# Side-chain replacements in a minibinder against dihydroorotate dehydrogenase

The target was dihydroorotate dehydrogenase from Rhodobacterales.

Target sequence: MIIYKILRADEWAYLRDNGKSKGAPIDIEDGYIHFSTAETIVETANKYFKNEDDLMLLAFNDADFGKNLIYEKSRGNQLFPHLYEELNLDDALWIKPLPSKGNSHVFPKDLQ

Starting binder sequence: MKFKSEQDKKDYIAAVKRFKRFAGIFIETLQKIEEEGPSEKLIKLAKIDGQLAIESAEIVKKFFQ

This is the structural model for those sequences.
Amino acid sequence: MIIYKILRADEWAYLRDNGKSKGAPIDIEDGYIHFSTAETIVETANKYFKNEDDLMLLAFNDADFGKNLIYEKSRGNQLFPHLYEELNLDDALWIKPLPSKGNSHVFPKDLQ
Amino acid sequence: MKFKSEQDKKDYIAAVKRFKRFAGIFIETLQKIEEEGPSEKLIKLAKIDGQLAIESAEIVKKFFQ
């Protein structure tokens, strides 16, 4: 299944420059990297990234992580993918800007 | 240039700013390749930076339709 990560400009710059990252500050604080699914990514953007520009959207295949990716209950009693290892740039299927438009963000069509 | 709304004007300004940033990064990577020669890391970064510059430019172009 395809899973998604929203990164802020400085978080993307770090991953790009170093090839790997322990994630955003909240990921470091929680001890795992937070991902979203196609079903949850828009709500995640609206709740935690509202009115933010300069965001990046990264896609990953959950099969590439093996045992280190665990689906756990979080917001709204929904299952969210949590990664218990570093994020690697080489695992990204694609990397795209996530531009703001008004109070929302413009997502790629046909998120899987 | 005439905008349909104040929000369209803000969206255009933001789109141009994003393009300038991505294009700047792509240029920097290309300059490193000129100075240091291509490496596996620099080639990979050039592909990523180039794609981001292309996609951000496409967003700006839509305002001129």
């Amino acid at each position: 299944m395809i899973i998604y990560k929203i990164l802020r400009a400085d978080e993307w710059a770090y991953l790009r420059d170093n090839g790997k990252s322990k994630g955003a500050p909240i990921d470091i604080e929680d001890g795992y990297i937070h991902f979203s699914t196609a079903e949850t990514i828009v709500e995640t953007a609206n709740k935690y990234f509202k009115n933010e520009d300069d965001l990046m959207l990264l896609a990953f295949n959950d099969a590439d992580f093996g045992k280190n990716l665990i689906y756990e209950k979080s917001r709204g009693n929904q299952l969210f993918p949590h990664l218990y290892e570093e994020l690697n740039l080489d695992d990204a299927l694609w990397i795209k800007p996530l531009p703001s438009k008004g109070n929302s963000h413009v997502f790629p069509k046909d998120l899987q | 240039m005439k905008f349909k709304s104040e929000q369209d004007k803000k969206d255009y300004i933001a789109a141009v700013k994003r393009f300038k940033r991505f294009a700047g990064i792509f240029i920097e990577t290309l300059q490193k390749i000129e100075e240091e020669g291509p490496s596996e890391k620099l080639i990979k970064l050039a592909k990523i930076d180039g794609q981001l510059a292309i996609e951000s430019a496409e967003i700006v172009k839509k305002f001129f339709q």

All structures were predicted, and all changes in binding were computed from them rather than measured.

## Helix 1 at target M56 and the G102 loop

The first variant carried F22L in binder helix 1, where the phenylalanine had rested against target M56 and P97. Computed binding went up, and this variant became the working design. L22 kept only M56, but binder A14 gained contact with target D53, and binder R18 reached target P97 and hydrogen-bonded to the L98 backbone. The smaller side chain may have let the helix settle closer.

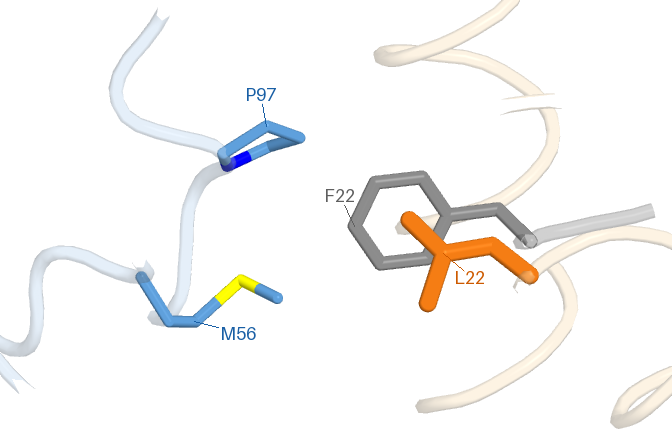
F22L beside target M56 and P97, with the old side chain gray, the new one orange and target residues blue. Each close-up shows one of several predicted models, with close polar atoms joined by dashes; a bond that most other predictions lack is treated as absent in the text.

D11L, earlier in helix 1, replaced an aspartate that touched target K101 and hydrogen-bonded to the G102 backbone. Computed binding fell sharply. The variant could not be placed on the target with confidence, so its contacts were unknown. Leucine's side chain cannot form that hydrogen bond, which may have anchored this end of the helix.

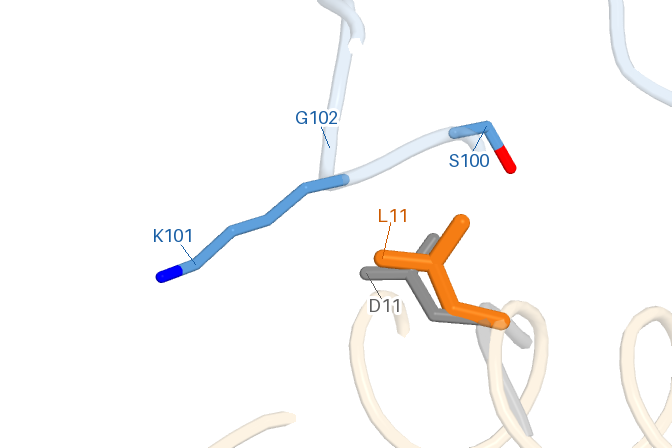
D11L laid onto the working design's pose, near target S100, K101 and G102.

## Both helices around target R16 and D17

T29R replaced a helix 1 threonine that hydrogen-bonded to target R16. This variant was expected to be a weaker binder. R29 put a positive charge close to target R16, which lost its salt bridge to binder D49. Repulsion probably disturbed the arrangement around the target arginine.

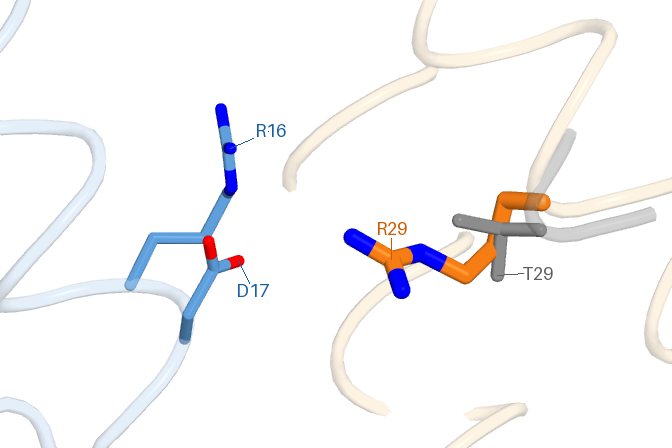
T29R with target R16 and D17.

I25Q put a polar amide in place of a helix 1 isoleucine lying against target R16. Computed binding was essentially unchanged. Glutamine maintained that contact, suggesting that a polar group was tolerated here, although binder L22 lost touch with target M56.

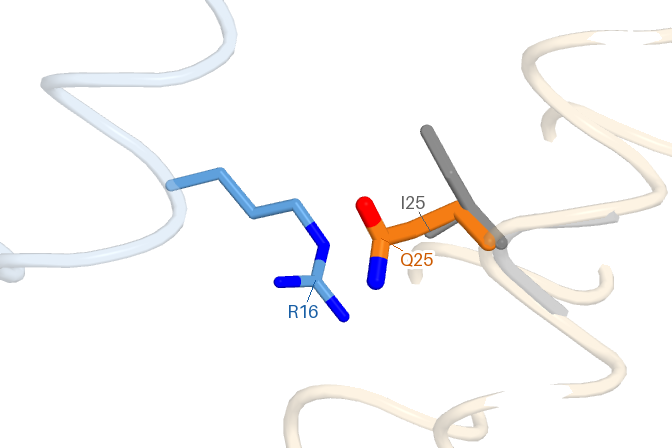
I25Q beside target R16.

In helix 2, K41R replaced a lysine that only grazed target D17. Computed binding held steady. R41 hydrogen-bonded to the D17 backbone, but lysine had done so in the starting design, so arginine probably offered little new.

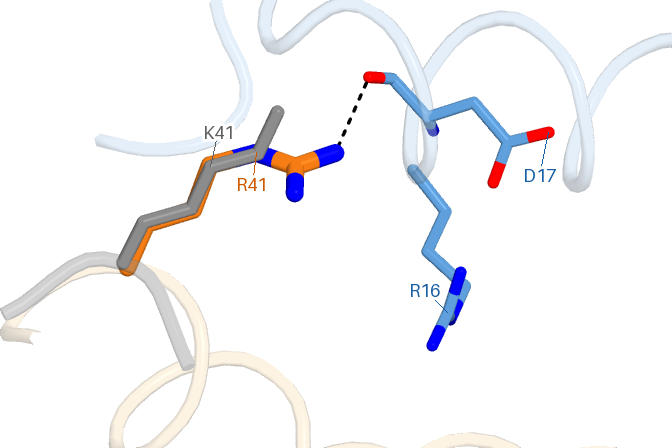
K41R near target R16 and D17.

I25A trimmed the isoleucine beside target R16 to a methyl side chain. The variant was expected to bind about as well as the working design. A25 only brushed R16, binder R21 gained contact with target A9, and binder L22 lost target M56. These shifts may have offset one another.

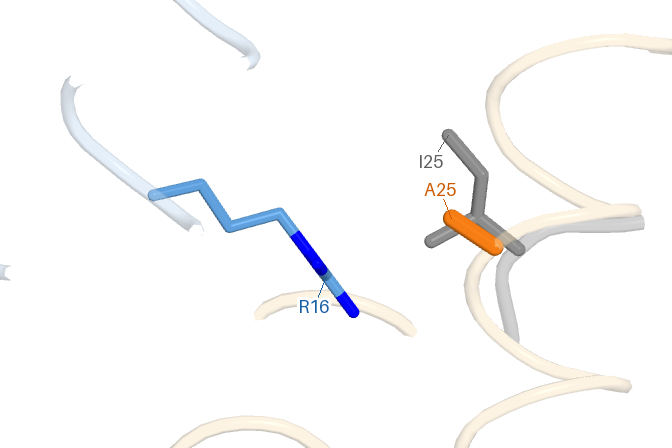
I25A next to target R16.

I25F placed an aromatic ring where the same isoleucine met target R16. Computed binding showed no clear change. F25 lay against target A13 as well as R16, and binder R21 touched target D54, but the added contact apparently brought no advantage.

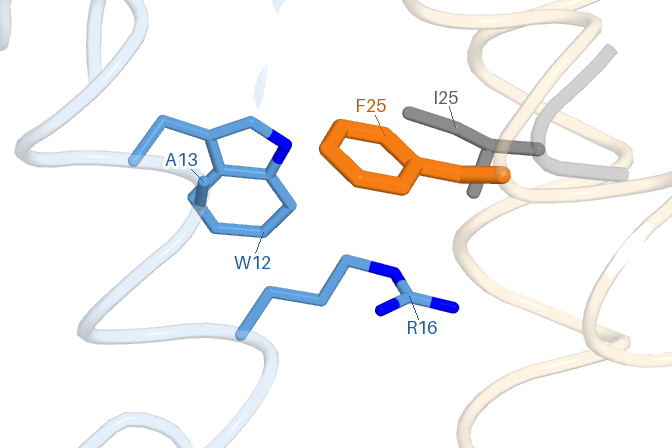
I25F with target W12, A13 and R16.

## The target's K96 strand and D53 loop

E55R reversed the charge of a helix 2 glutamate that formed a salt bridge with target K96 and leaned on P97. The variant was expected to be a much weaker binder, and no reliable bound arrangement was predicted. Exchanging attraction to K96 for repulsion was the likely cause.

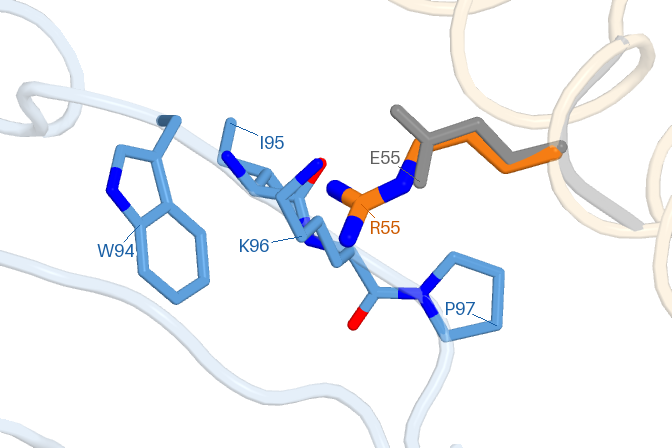
E55R laid onto the working design's pose, beside target W94, I95, K96 and P97.

A14R lengthened a helix 1 residue that touched target D53. Computed binding stayed about level. R14 retained that contact and hydrogen-bonded to the target G102 backbone, while binder L22 lost target M56, perhaps cancelling any gain. The working design still carried F22L alone.

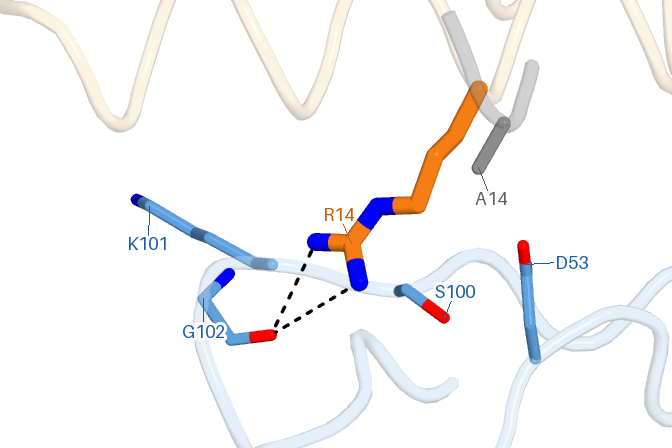
A14R near target D53, S100, K101 and G102.

## Along the binding face of helix 1

I25Y exchanged the isoleucine against target R16 for tyrosine. Computed binding rose, and the replacement joined F22L in the working design. Y25 still lay against R16, while binder K17 gained a salt bridge to target D53 and binder R21 met target A9. Because phenylalanine had made no difference, the hydroxyl may have mattered, although no hydrogen bond appeared to explain its effect.

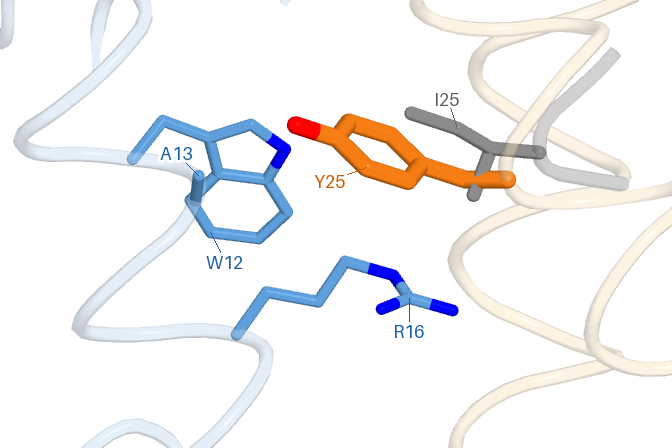
I25Y with target W12, A13 and R16.

D11H replaced the aspartate that contacted target K101 and the G102 backbone. Computed binding dropped steeply. Yet H11 kept both contacts, touched target S100 and hydrogen-bonded to D53. Binder Q7 and K10 also gained polar contacts, with K10 replacing K17 as the salt-bridge partner of target D53. The contacts did not readily explain the drop, but together with D11L it suggested a need for aspartate's charge or compact shape.

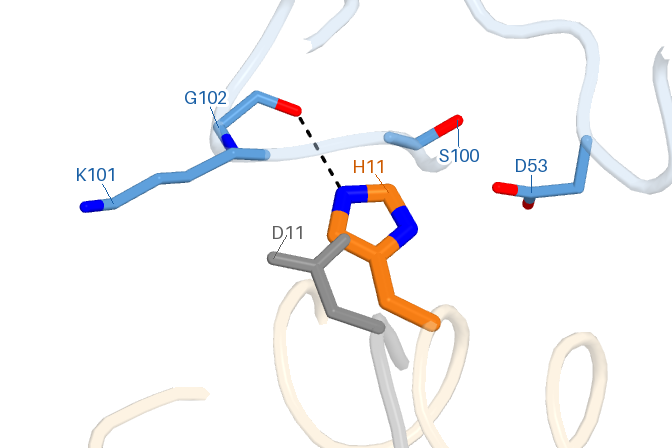
D11H among target D53, S100, K101 and G102.

L22Y returned a ring to the position where leucine touched target M56. A far weaker binder was predicted. Y22 reached target M56 and P97, and binder R18 and R21 gained contacts, but binder D11 left target K101 and G102, and binder K17 lost its salt bridge. As with the original phenylalanine, bulk here may have seated the helix less favorably.

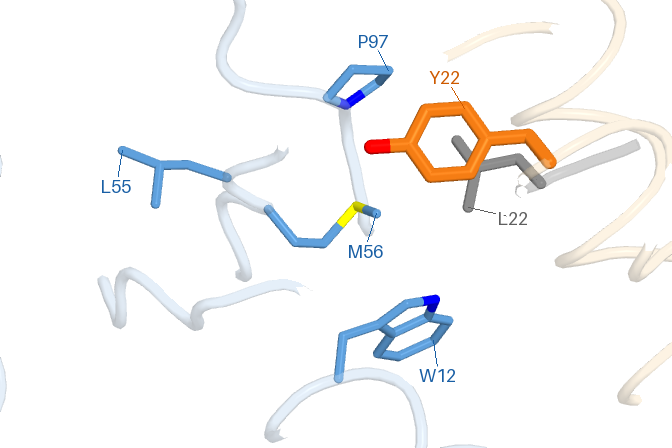
L22Y with target W12, L55, M56 and P97.

## Around target R16 and the L55 backbone

E28G removed a helix 1 glutamate that formed a salt bridge with target R16. Computed binding hardly moved. Glycine made no consistent target contact, so the bridge appeared dispensable, perhaps because R16 had other partners on the binder.

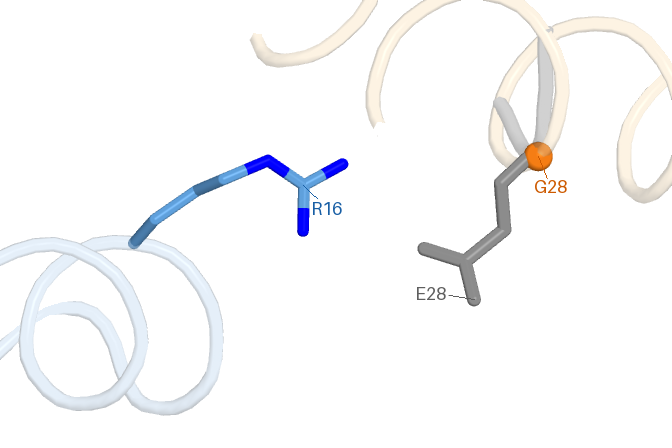
E28G near target R16.

In helix 2, L45M replaced a leucine at the fringe of target R16. Expected binding remained much the same. The flexible methionine lay more fully against R16, apparently without adding enough to matter.

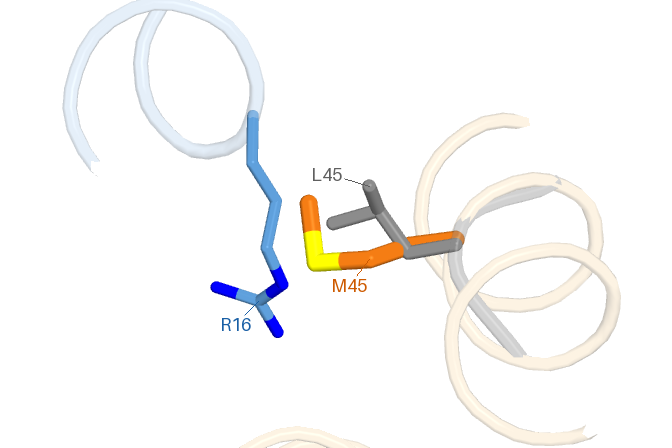
L45M beside target R16.

R18Q replaced a helix 1 arginine that touched target D54 and P97 and hydrogen-bonded to the L98 backbone. The variant was expected to be a stronger binder and became the working design. Q18 kept D54 and P97 but bonded to the target L55 backbone instead. The shorter, neutral amide may have fitted this space better.

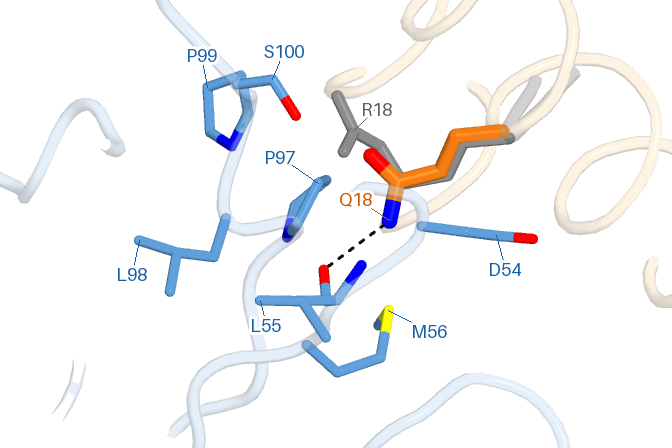
R18Q with target D54, L55, M56, P97 and L98.

L45R introduced a charge at a helix 2 leucine that now rested against target R16. Computed binding was about unchanged. R45 lay against R16 and hydrogen-bonded to the target backbone at R16 and D17, and the backbone of binder Y25 bonded to R16. The nearby like charges and the loss of binder K41's bond to target D17 may have balanced these gains.

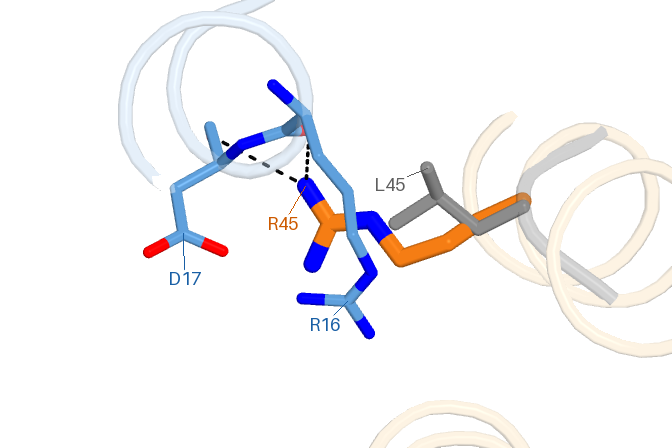
L45R with target R16 and D17.

## The whole interface

The best design carried F22L, I25Y and R18Q. Its interface was predicted with confidence, and it was expected to be a much stronger binder than the starting design.

Final binder sequence: MKFKSEQDKKDYIAAVKQFKRLAGYFIETLQKIEEEGPSEKLIKLAKIDGQLAIESAEIVKKFFQ

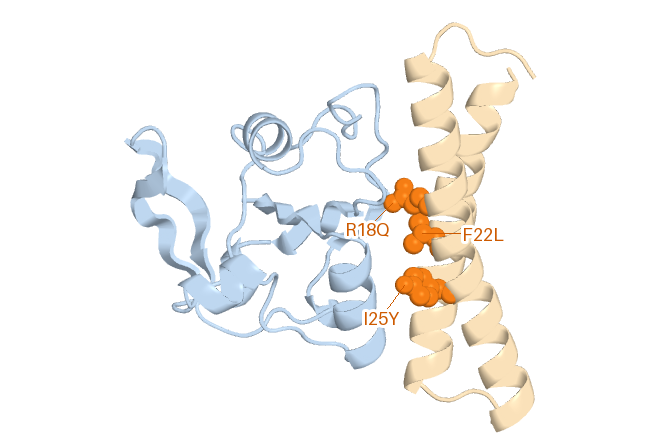
The final complex, with the target pale blue, the binder pale orange and the side chains changed by R18Q, F22L and I25Y as orange spheres.

On binder helix 1, the predictions favored aspartate at 11 against the target G102 loop, glutamine at 18 for the target L55 backbone, leucine at 22 against target M56, and tyrosine at 25 beside target R16. On helix 2, they favored glutamate at 55 opposite target K96. Binder I48 and L52 covered the hydrophobic surface around target W12 and I95, although neither was varied. Target R16 was also held by the small, polar binder T29 and the acidic D49.

Binder positions 14, 28, 41 and 45 tolerated the replacements tried, and extra contacts alone did not reliably raise computed binding. The predictions favored avoiding arginine at 29 and 55, where it faced positive target residues, aromatic bulk at 22, and leucine or histidine at 11.